An aspartate projects from a short helix of methylmalonyl-CoA epimerase (MCEE), placing a negative charge beside a patch of largely hydrophobic strands. This is the target site for a helical minibinder of 91 residues.

Target sequence: MKLHHIGIAVKNIQNSLGDLTQFLSFESTTIPALVTSQKVNVCFLKTNDVYIELIEPAVENSPVSDFVKGGGGFHHLCFEVDDVNAKVSEFRNKGGIIVSPPELTIGWEKLGFENRLASFVYFDNLPVKLIEFISKK

Starting binder: SKEEVKEKIKEKLKKIMRELKKKAKEAGDKGAEDLSSDEEIDEIAEEADPWSLYKHAFQVVMLLPKVDKEGAKKFVKELFKLSDALVELDQ

Backbone model:
Amino acid sequence: MKLHHIGIAVKNIQNSLGDLTQFLSFESTTIPALVTSQKVNVCFLKTNDVYIELIEPAVENSPVSDFVKGGGGFHHLCFEVDDVNAKVSEFRNKGGIIVSPPELTIGWEKLGFENRLASFVYFDNLPVKLIEFISKK
Amino acid sequence: SKEEVKEKIKEKLKKIMRELKKKAKEAGDKGAEDLSSDEEIDEIAEEADPWSLYKHAFQVVMLLPKVDKEGAKKFVKELFKLSDALVELDQ
Repeated sequence: MKLHHIGIAVKNIQNSLGDLTQFLSFESTTIPALVTSQKVNVCFLKTNDVYIELIEPAVENSPVSDFVKGGGGFHHLCFEVDDVNAKVSEFRNKGGIIVSPPELTIGWEKLGFENRLASFVYFDNLPVKLIEFISKK
Repeated sequence: SKEEVKEKIKEKLKKIMRELKKKAKEAGDKGAEDLSSDEEIDEIAEEADPWSLYKHAFQVVMLLPKVDKEGAKKFVKELFKLSDALVELDQ
């Protein structure tokens, strides 16, 4: 299992990029792209083998809009797994909640990435509120 | 019908979202003032599929641990049942 990215929810990606790049350096940054199934614009900032994923509401009624209005910030950890469906089922059998069923990351291709099968899960006993599992390339 | 089940799930999700907003306000969370109004929740529910509305409700639950961890557990249990219902509905 490999950590792929840390998701951070923000009001505006361009403003956050401006603030972050004043003090931090990244190997690369992407343009923003819409992830249709999640109704967010995303931007990836590369740091060695891990990304920072900035997410912003793509529409006013995006699922993340209220989280961002409530202050935003750290949103989720994303791990690459061999089998997303199997990992999600294992997590659910142990008392986890499926927050978003496995769906393709339609929109990542605009960033030059392959679309991945992705699912979001929650387990109340973990110190991390929201975990994403994505398929390998 | 599947549409009747979808509408029942959406109605439960709307009620949860309204209750979560009340809890956040009662706890003095300053961000709670900017949370979706009852009218905005109705608009979101009209435009959203059930999973999208579910994601909305869940993002508000993520705010509660900042102010009321026990209240958050109650809503997590309710959301767990609705997640199961949505999974079965997709099949």

Every structure and mutational effect here is inferred from computed predictions, not measured.

The aspartate is the target's Asp66, and the strands carry its Ile97, Ile98, Val99 and Tyr122. Mutated residues always belong to the binder, and their contact partners to the target. Each mutant is compared with the parent sequence, the best design up to that point, which only a better mutant replaces.

## Mutant 1: F58Y + V87E

Phe58 rests against the target's Val99 and Tyr122, while Val87 grazes Arg92 and Ile98. Grafting F58Y + V87E onto the parent sequence loosens its predicted grip. The binder can no longer be placed reliably. Burying a hydroxyl may be costly, but the new charge could also be responsible.

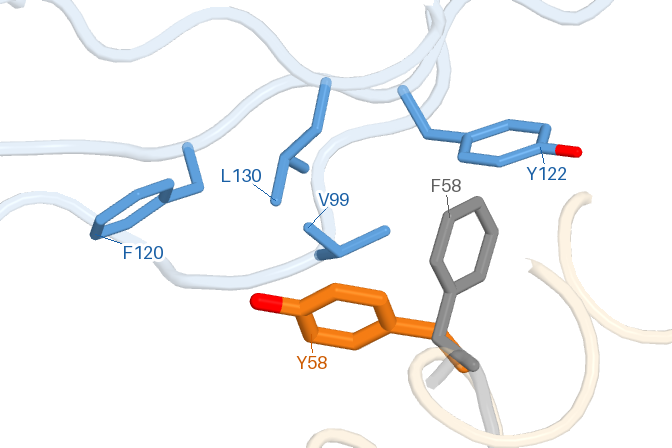
F58Y, with the old side chain gray, the new one orange, and target residues Val99, Phe120, Tyr122 and Leu130 blue. In every panel, a dashed line is a polar contact in that particular model; the description keeps to bonds found in a majority of the models.

## Mutant 2: E40L

Glu40, in helix 2, sits near the like charge of the target's Glu60. When E40L is introduced, predicted binding declines sharply, and the binder's position becomes uncertain. Removing a repulsion ought to help, so the contacts do not explain this loss.

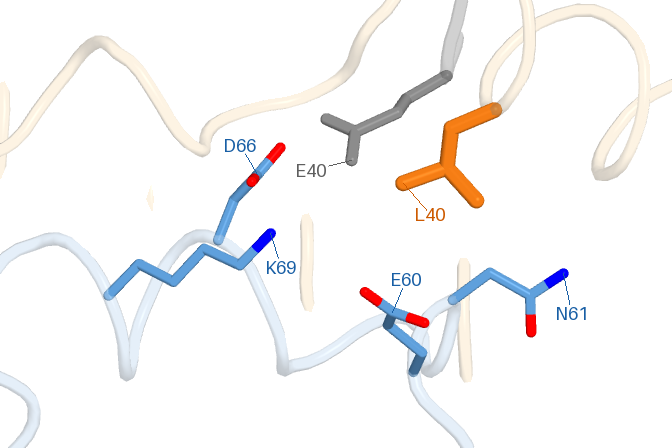
E40L laid onto the parent's pose, near target Glu60, Asn61, Asp66 and Lys69.

## Mutant 3: M17H + H56T

Met17 just reaches the target's Asp66. His56 lies against Asn61, Ser62 and Pro63, hydrogen bonding to the backbone there. After M17H + H56T, predicted affinity is about the same. Thr56 keeps only Pro63, while His17 hydrogen bonds to Asp66, so a gain may offset a loss.

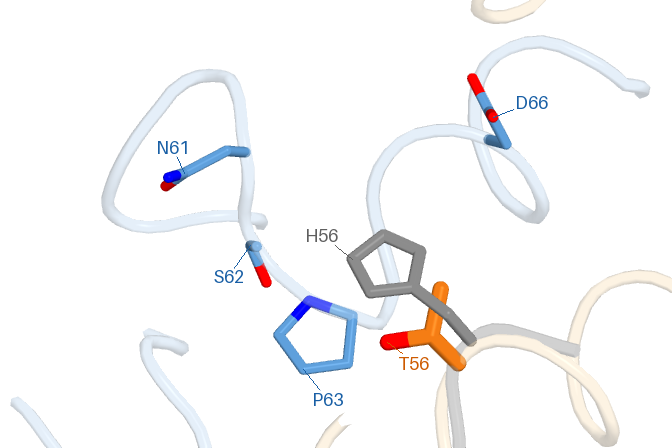
H56T beside target Asn61, Ser62, Pro63 and Asp66.

## Mutant 4: D29L

Asp29 occupies a binder loop and has no consistent target partner. The computed verdict on D29L is beneficial, and the mutation is carried forward. Leu29 has no consistent partner either, but the binder's Asp34 gains a backbone hydrogen bond to the target's Lys69. The effect may be indirect, through the shape of the loop.

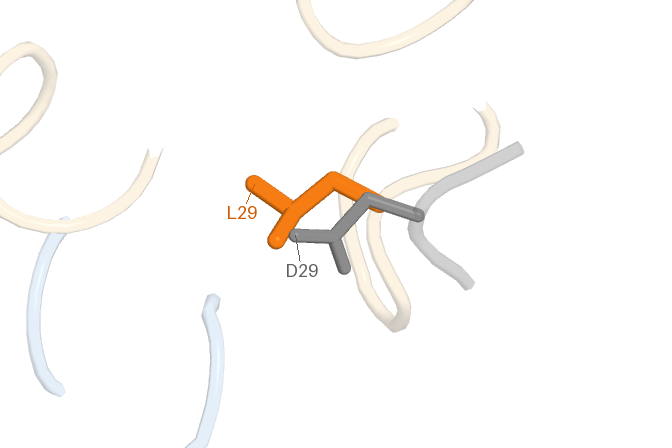
D29L, with no target residue close enough to draw.

## Mutant 5: W51Y + S83L

Trp51 covers the target's Ile98, Val99 and Pro101, and Ser83 hydrogen bonds to the Ile98 backbone. Adding W51Y + S83L to the parent sequence greatly weakens its modelled grip, and no dependable complex emerges. Tyrosine offers a smaller ring and leucine lacks a hydroxyl, so either could undermine contact with this strand.

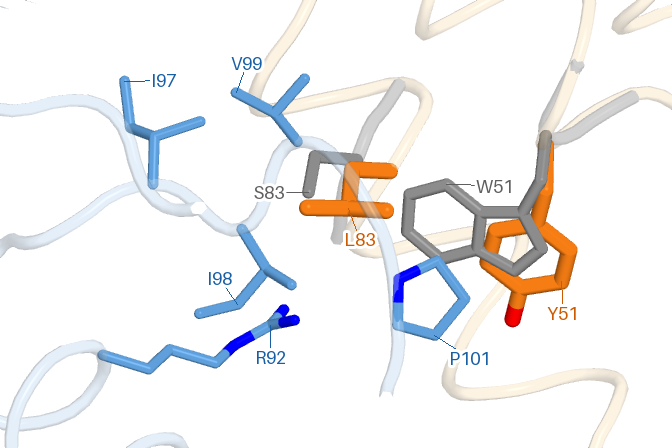
W51Y + S83L with target Arg92, Ile97, Ile98, Val99 and Pro101.

## Mutant 6: F58M + S83I

Phe58 now meets the target's Ile97, Val99 and Tyr122, while Ser83 bonds to the Ile98 backbone. When F58M + S83I is introduced, predicted binding declines. The new contacts cannot be assigned. Losing the flat ring, the hydrogen bond or both is a plausible cause.

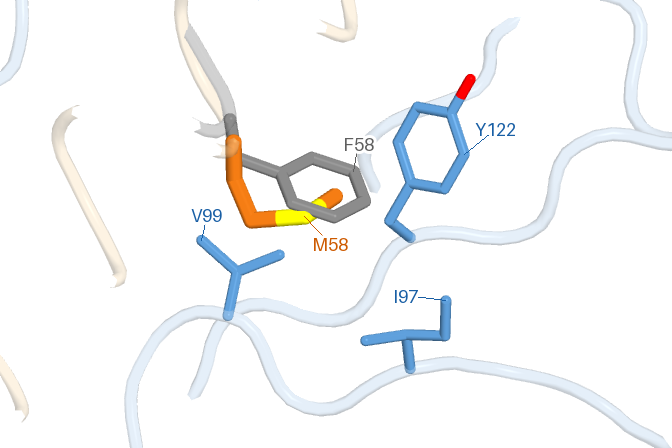
F58M beside target Ile97, Val99 and Tyr122.

## Mutant 7: G31Q

Gly31, in a loop, brushes the target's Lys69. After G31Q, expected affinity is essentially unchanged. Gln31 only skims Lys11 and Lys69, which suggests that it has room but little to hold.

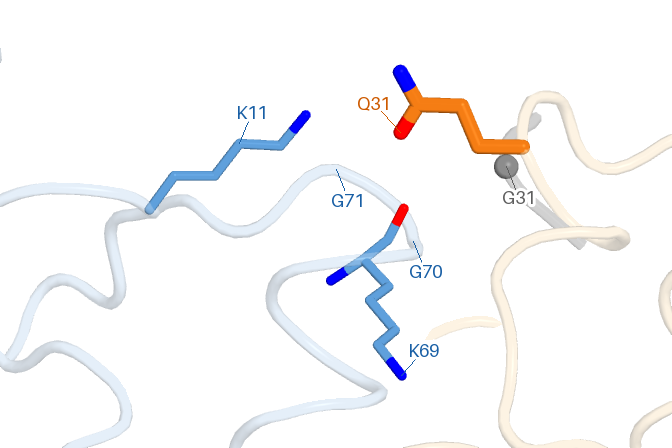
G31Q near target Lys11, Lys69, Gly70 and Gly71.

## Mutant 8: K8E

Lys8, in helix 1, makes no lasting target contact. The prediction finds K8E inconsequential. Glu8 also stays clear, probably too distant for the charge reversal to matter, although the binder's Phe58 loses touch with Ile97.

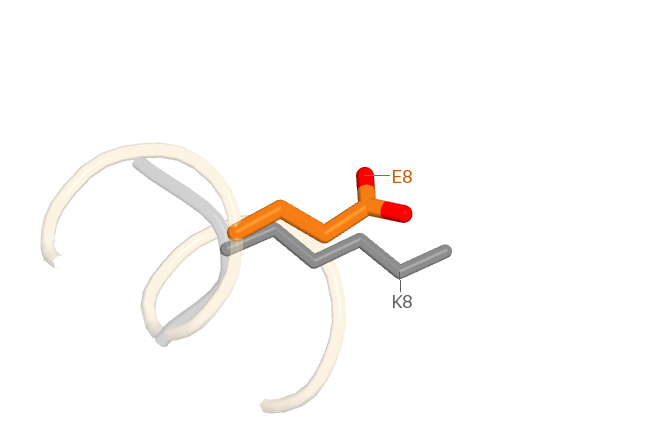
K8E, with no target residue within drawing range.

## Mutant 9: S36Y + W51M

Ser36 hydrogen bonds to the target's Asp66 through both backbone and side chain, and Trp51 spans Ile98, Val99 and Pro101. Grafting on S36Y + W51M loosens the predicted grip. Tyr36 merely leans on Asp66, Met51 reaches only Pro101, and the binder's Lys55 loses its salt bridge to Glu103. New hydrogen bonds from the binder's Tyr54 and His56 apparently fail to compensate.

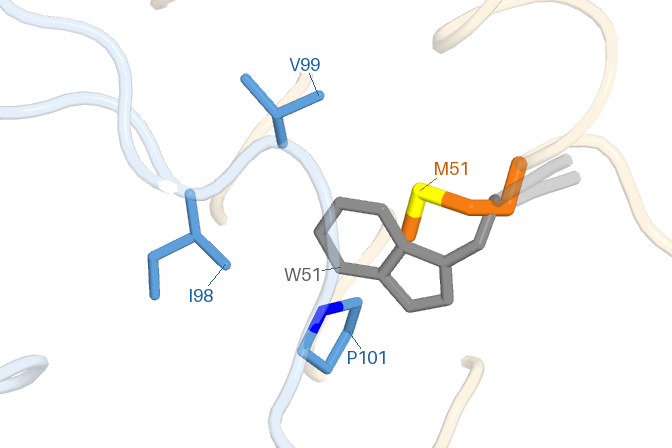
W51M beside target Ile98, Val99 and Pro101.

## Mutant 10: L35N

Leu35, in a loop, lies against the target's Asp66. With L35N in the parent sequence, modelled binding declines, and the docking is uncertain. Asparagine is similar in size but polar, so hydrophobic character may help seat this loop.

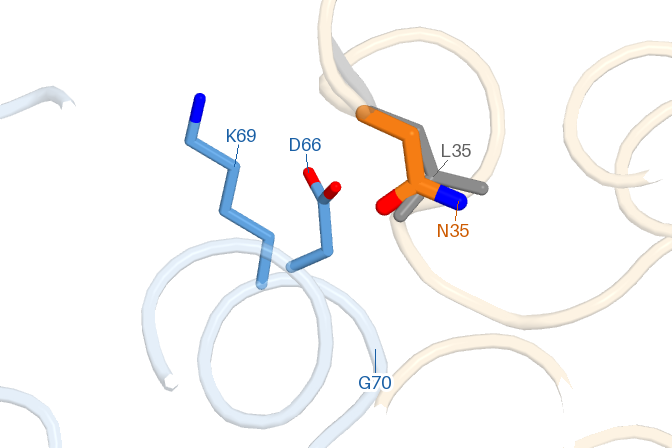
L35N near target Asp66, Lys69 and Gly70.

## Mutant 11: W51S

Trp51, in helix 3, lays its indole across the target's Ile98, Val99 and Pro101. After W51S, predicted affinity is far lower, with no trustworthy placement. This mutation isolates position 51. A need for broad nonpolar coverage would explain it, and also fits the tyrosine and methionine mutants.

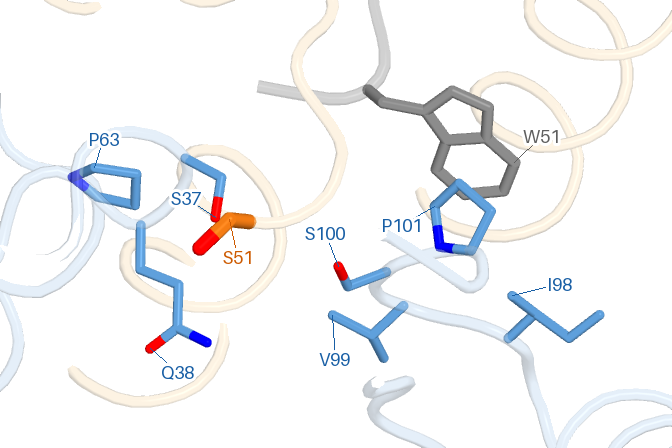
W51S laid onto the parent's pose, with target residues including Ile98, Val99, Ser100 and Pro101.

## Mutant 12: E47T + L63R

Glu47 hydrogen bonds to the target's Asn61, and Leu63 nestles against Phe67 and Gly70. The computed verdict on E47T + L63R is strongly detrimental. The complex is left unresolved. Arginine may bring charge into a nonpolar contact, while threonine may be too short to reach Asn61.

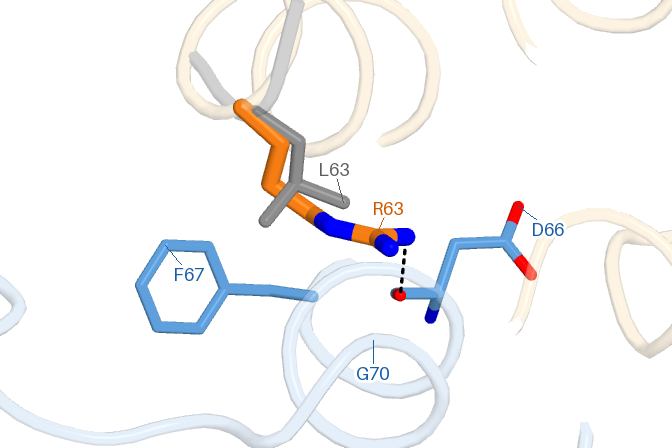
L63R beside target Asp66, Phe67 and Gly70.

## Mutant 13: K55V + H56Y

Lys55 touches the target's Pro63, hydrogen bonds to Ser100 and forms a salt bridge with Glu103. His56 bonds to the Asn61 backbone and meets Ser62 and Pro63. Grafting on K55V + H56Y leaves the predicted grip about the same. Val55 contacts Val99 and Ser100, while Tyr56 keeps Ser62 and Pro63 and hydrogen bonds to Asp66. The new interactions seem to replace the old evenly.

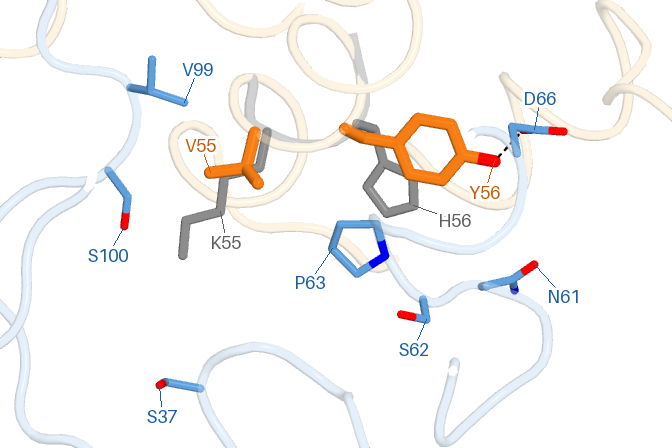
K55V + H56Y with target residues including Ser62, Pro63, Asp66, Val99 and Ser100.

## Mutant 14: L35A

Leu35 sits against the target's Asp66. When L35A is introduced, computed binding falls, and no clear arrangement emerges. Alanine is nonpolar but small, so together with L35N this suggests that the position needs hydrophobic bulk.

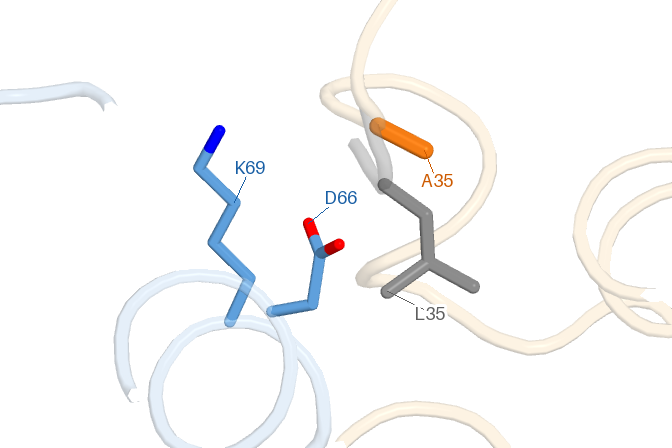
L35A near target Asp66 and Lys69.

## Mutant 15: K30A

Lys30, in a loop, makes glancing contact with the target's Lys69 and Gly70. After K30A, predicted affinity is much the same, and Ala30 keeps those light contacts. Elsewhere, the binder's Glu47 gains a salt bridge to Lys39, while its Asp49 approaches the like charge of Glu103. The lysine at position 30 appears dispensable.

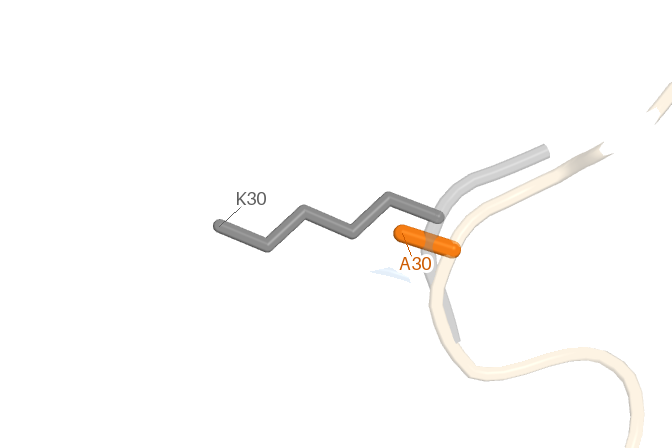
K30A, with no target residue near enough to show.

## Mutant 16: P65N

Pro65, in helix 3, has no stable target contact in the parent sequence. The prediction finds P65N strongly beneficial, and it joins D29L in the parent. Asn65 only brushes the target's Tyr122 and Lys129, too little to explain so large a gain. Proline lacks an amide hydrogen and constrains the backbone, so replacing it may let the helix settle better.

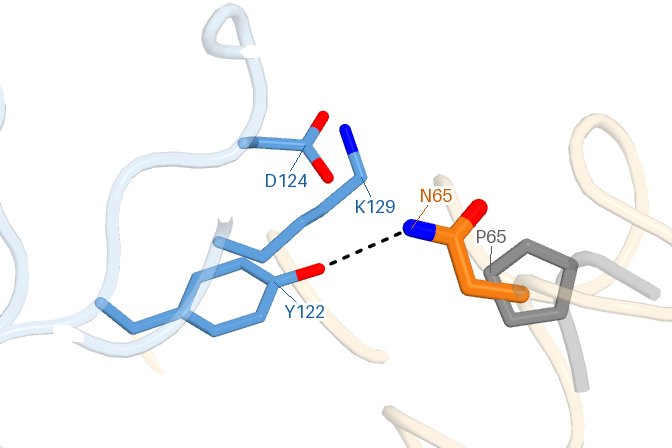
P65N near target Tyr122, Asp124 and Lys129.

## Mutant 17: S36A

Ser36 holds the target's Asp66 with both backbone and hydroxyl. Adding S36A to the parent sequence loosens its modelled grip. Ala36 retains only the backbone hydrogen bond. A short, well-placed hydroxyl probably suits the carboxylate, consistent with the bulkier Tyr36 failing to bond to it.

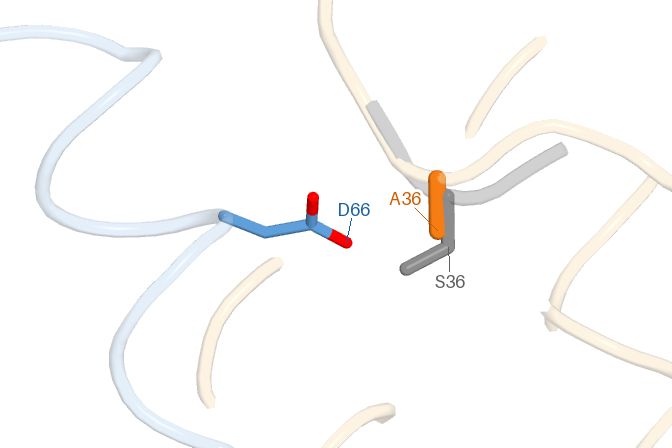
S36A beside target Asp66.

## Mutant 18: F58R

Phe58, in helix 3, fits against the target's Ile97, Val99 and Tyr122. When F58R is introduced, predicted binding drops steeply, and the binder finds no convincing position. This hydrophobic patch likely resists a buried charge. A preference for a plain aromatic ring would also fit the tyrosine and methionine mutants.

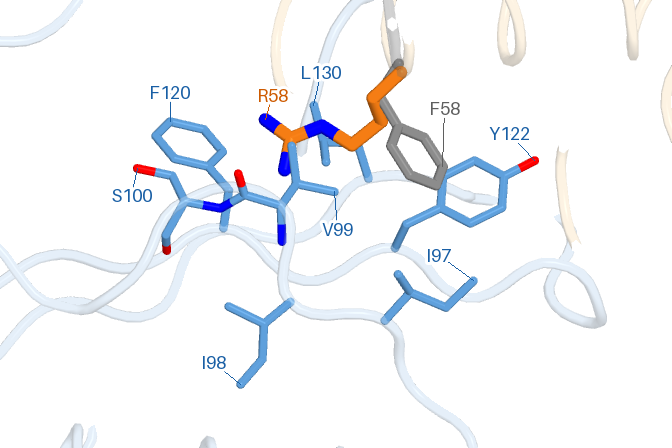
F58R laid onto the parent's pose, with target residues including Ile97, Val99, Phe120 and Tyr122.

## Mutant 19: Y54L + F80K

Tyr54, in helix 3, contacts the target's Val99, and Phe80, in helix 4, contacts Ile97. After Y54L + F80K, predicted affinity is higher, and both mutations are kept. Leu54 only grazes Ile98 and Val99, while Lys80 still meets Ile97, presumably through its aliphatic stem. The binder's His56 loses its packing against Asn61. These contacts do not explain the gain, and neither mutation can be credited alone.

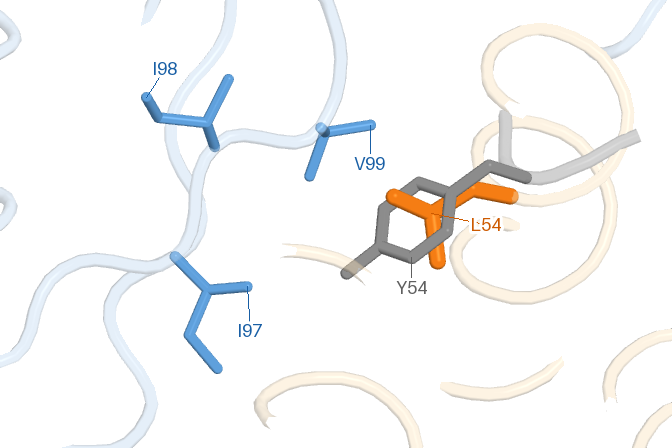
Y54L near target Ile97, Ile98 and Val99.

## What this target wants

The best design carries D29L + Y54L + P65N + F80K and is predicted to bind far better than the start, with a confidently modelled interface.

Final binder: SKEEVKEKIKEKLKKIMRELKKKAKEAGLKGAEDLSSDEEIDEIAEEADPWSLLKHAFQVVMLLNKVDKEGAKKFVKELKKLSDALVELDQ

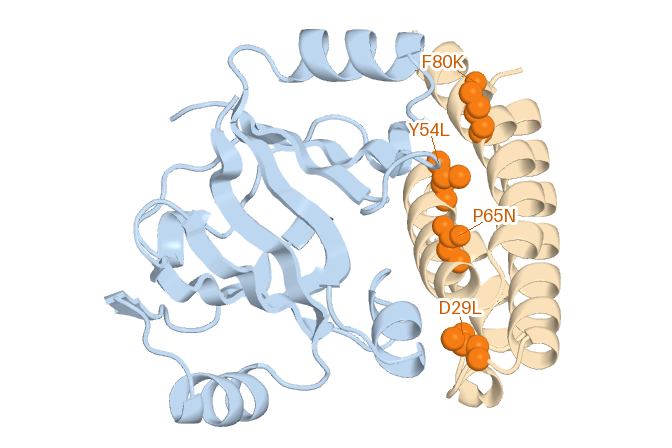
The final complex, with the target pale blue, the binder pale orange and the side chains that differ from the start as orange spheres.

The predictions favor large aromatics over the target's hydrophobic strands: binder Trp51 on Ile98, Val99 and Pro101, and binder Phe58 on Ile97, Val99 and Tyr122. At the target's Asp66, they favor a loop offering hydrophobic bulk at position 35 and a small hydroxyl at 36. They also prefer leucine to aspartate at binder position 29, and asparagine to proline at 65, where it hydrogen bonds to the target's Tyr122 in the final model.

Binder positions 8, 30, 31, 55 and 56 tolerate the changes tried, and Leu54 with Lys80 is favored as a pair. The binder's Glu47, Leu63, Ser83 and Val87 are prudent to keep, though each is tested only alongside another mutation. The predictions argue against shrinking Trp51 or Leu35, making position 35 polar, putting arginine at 58, removing the Ser36 hydroxyl, or swapping Glu40 for leucine merely because it lies near a like charge.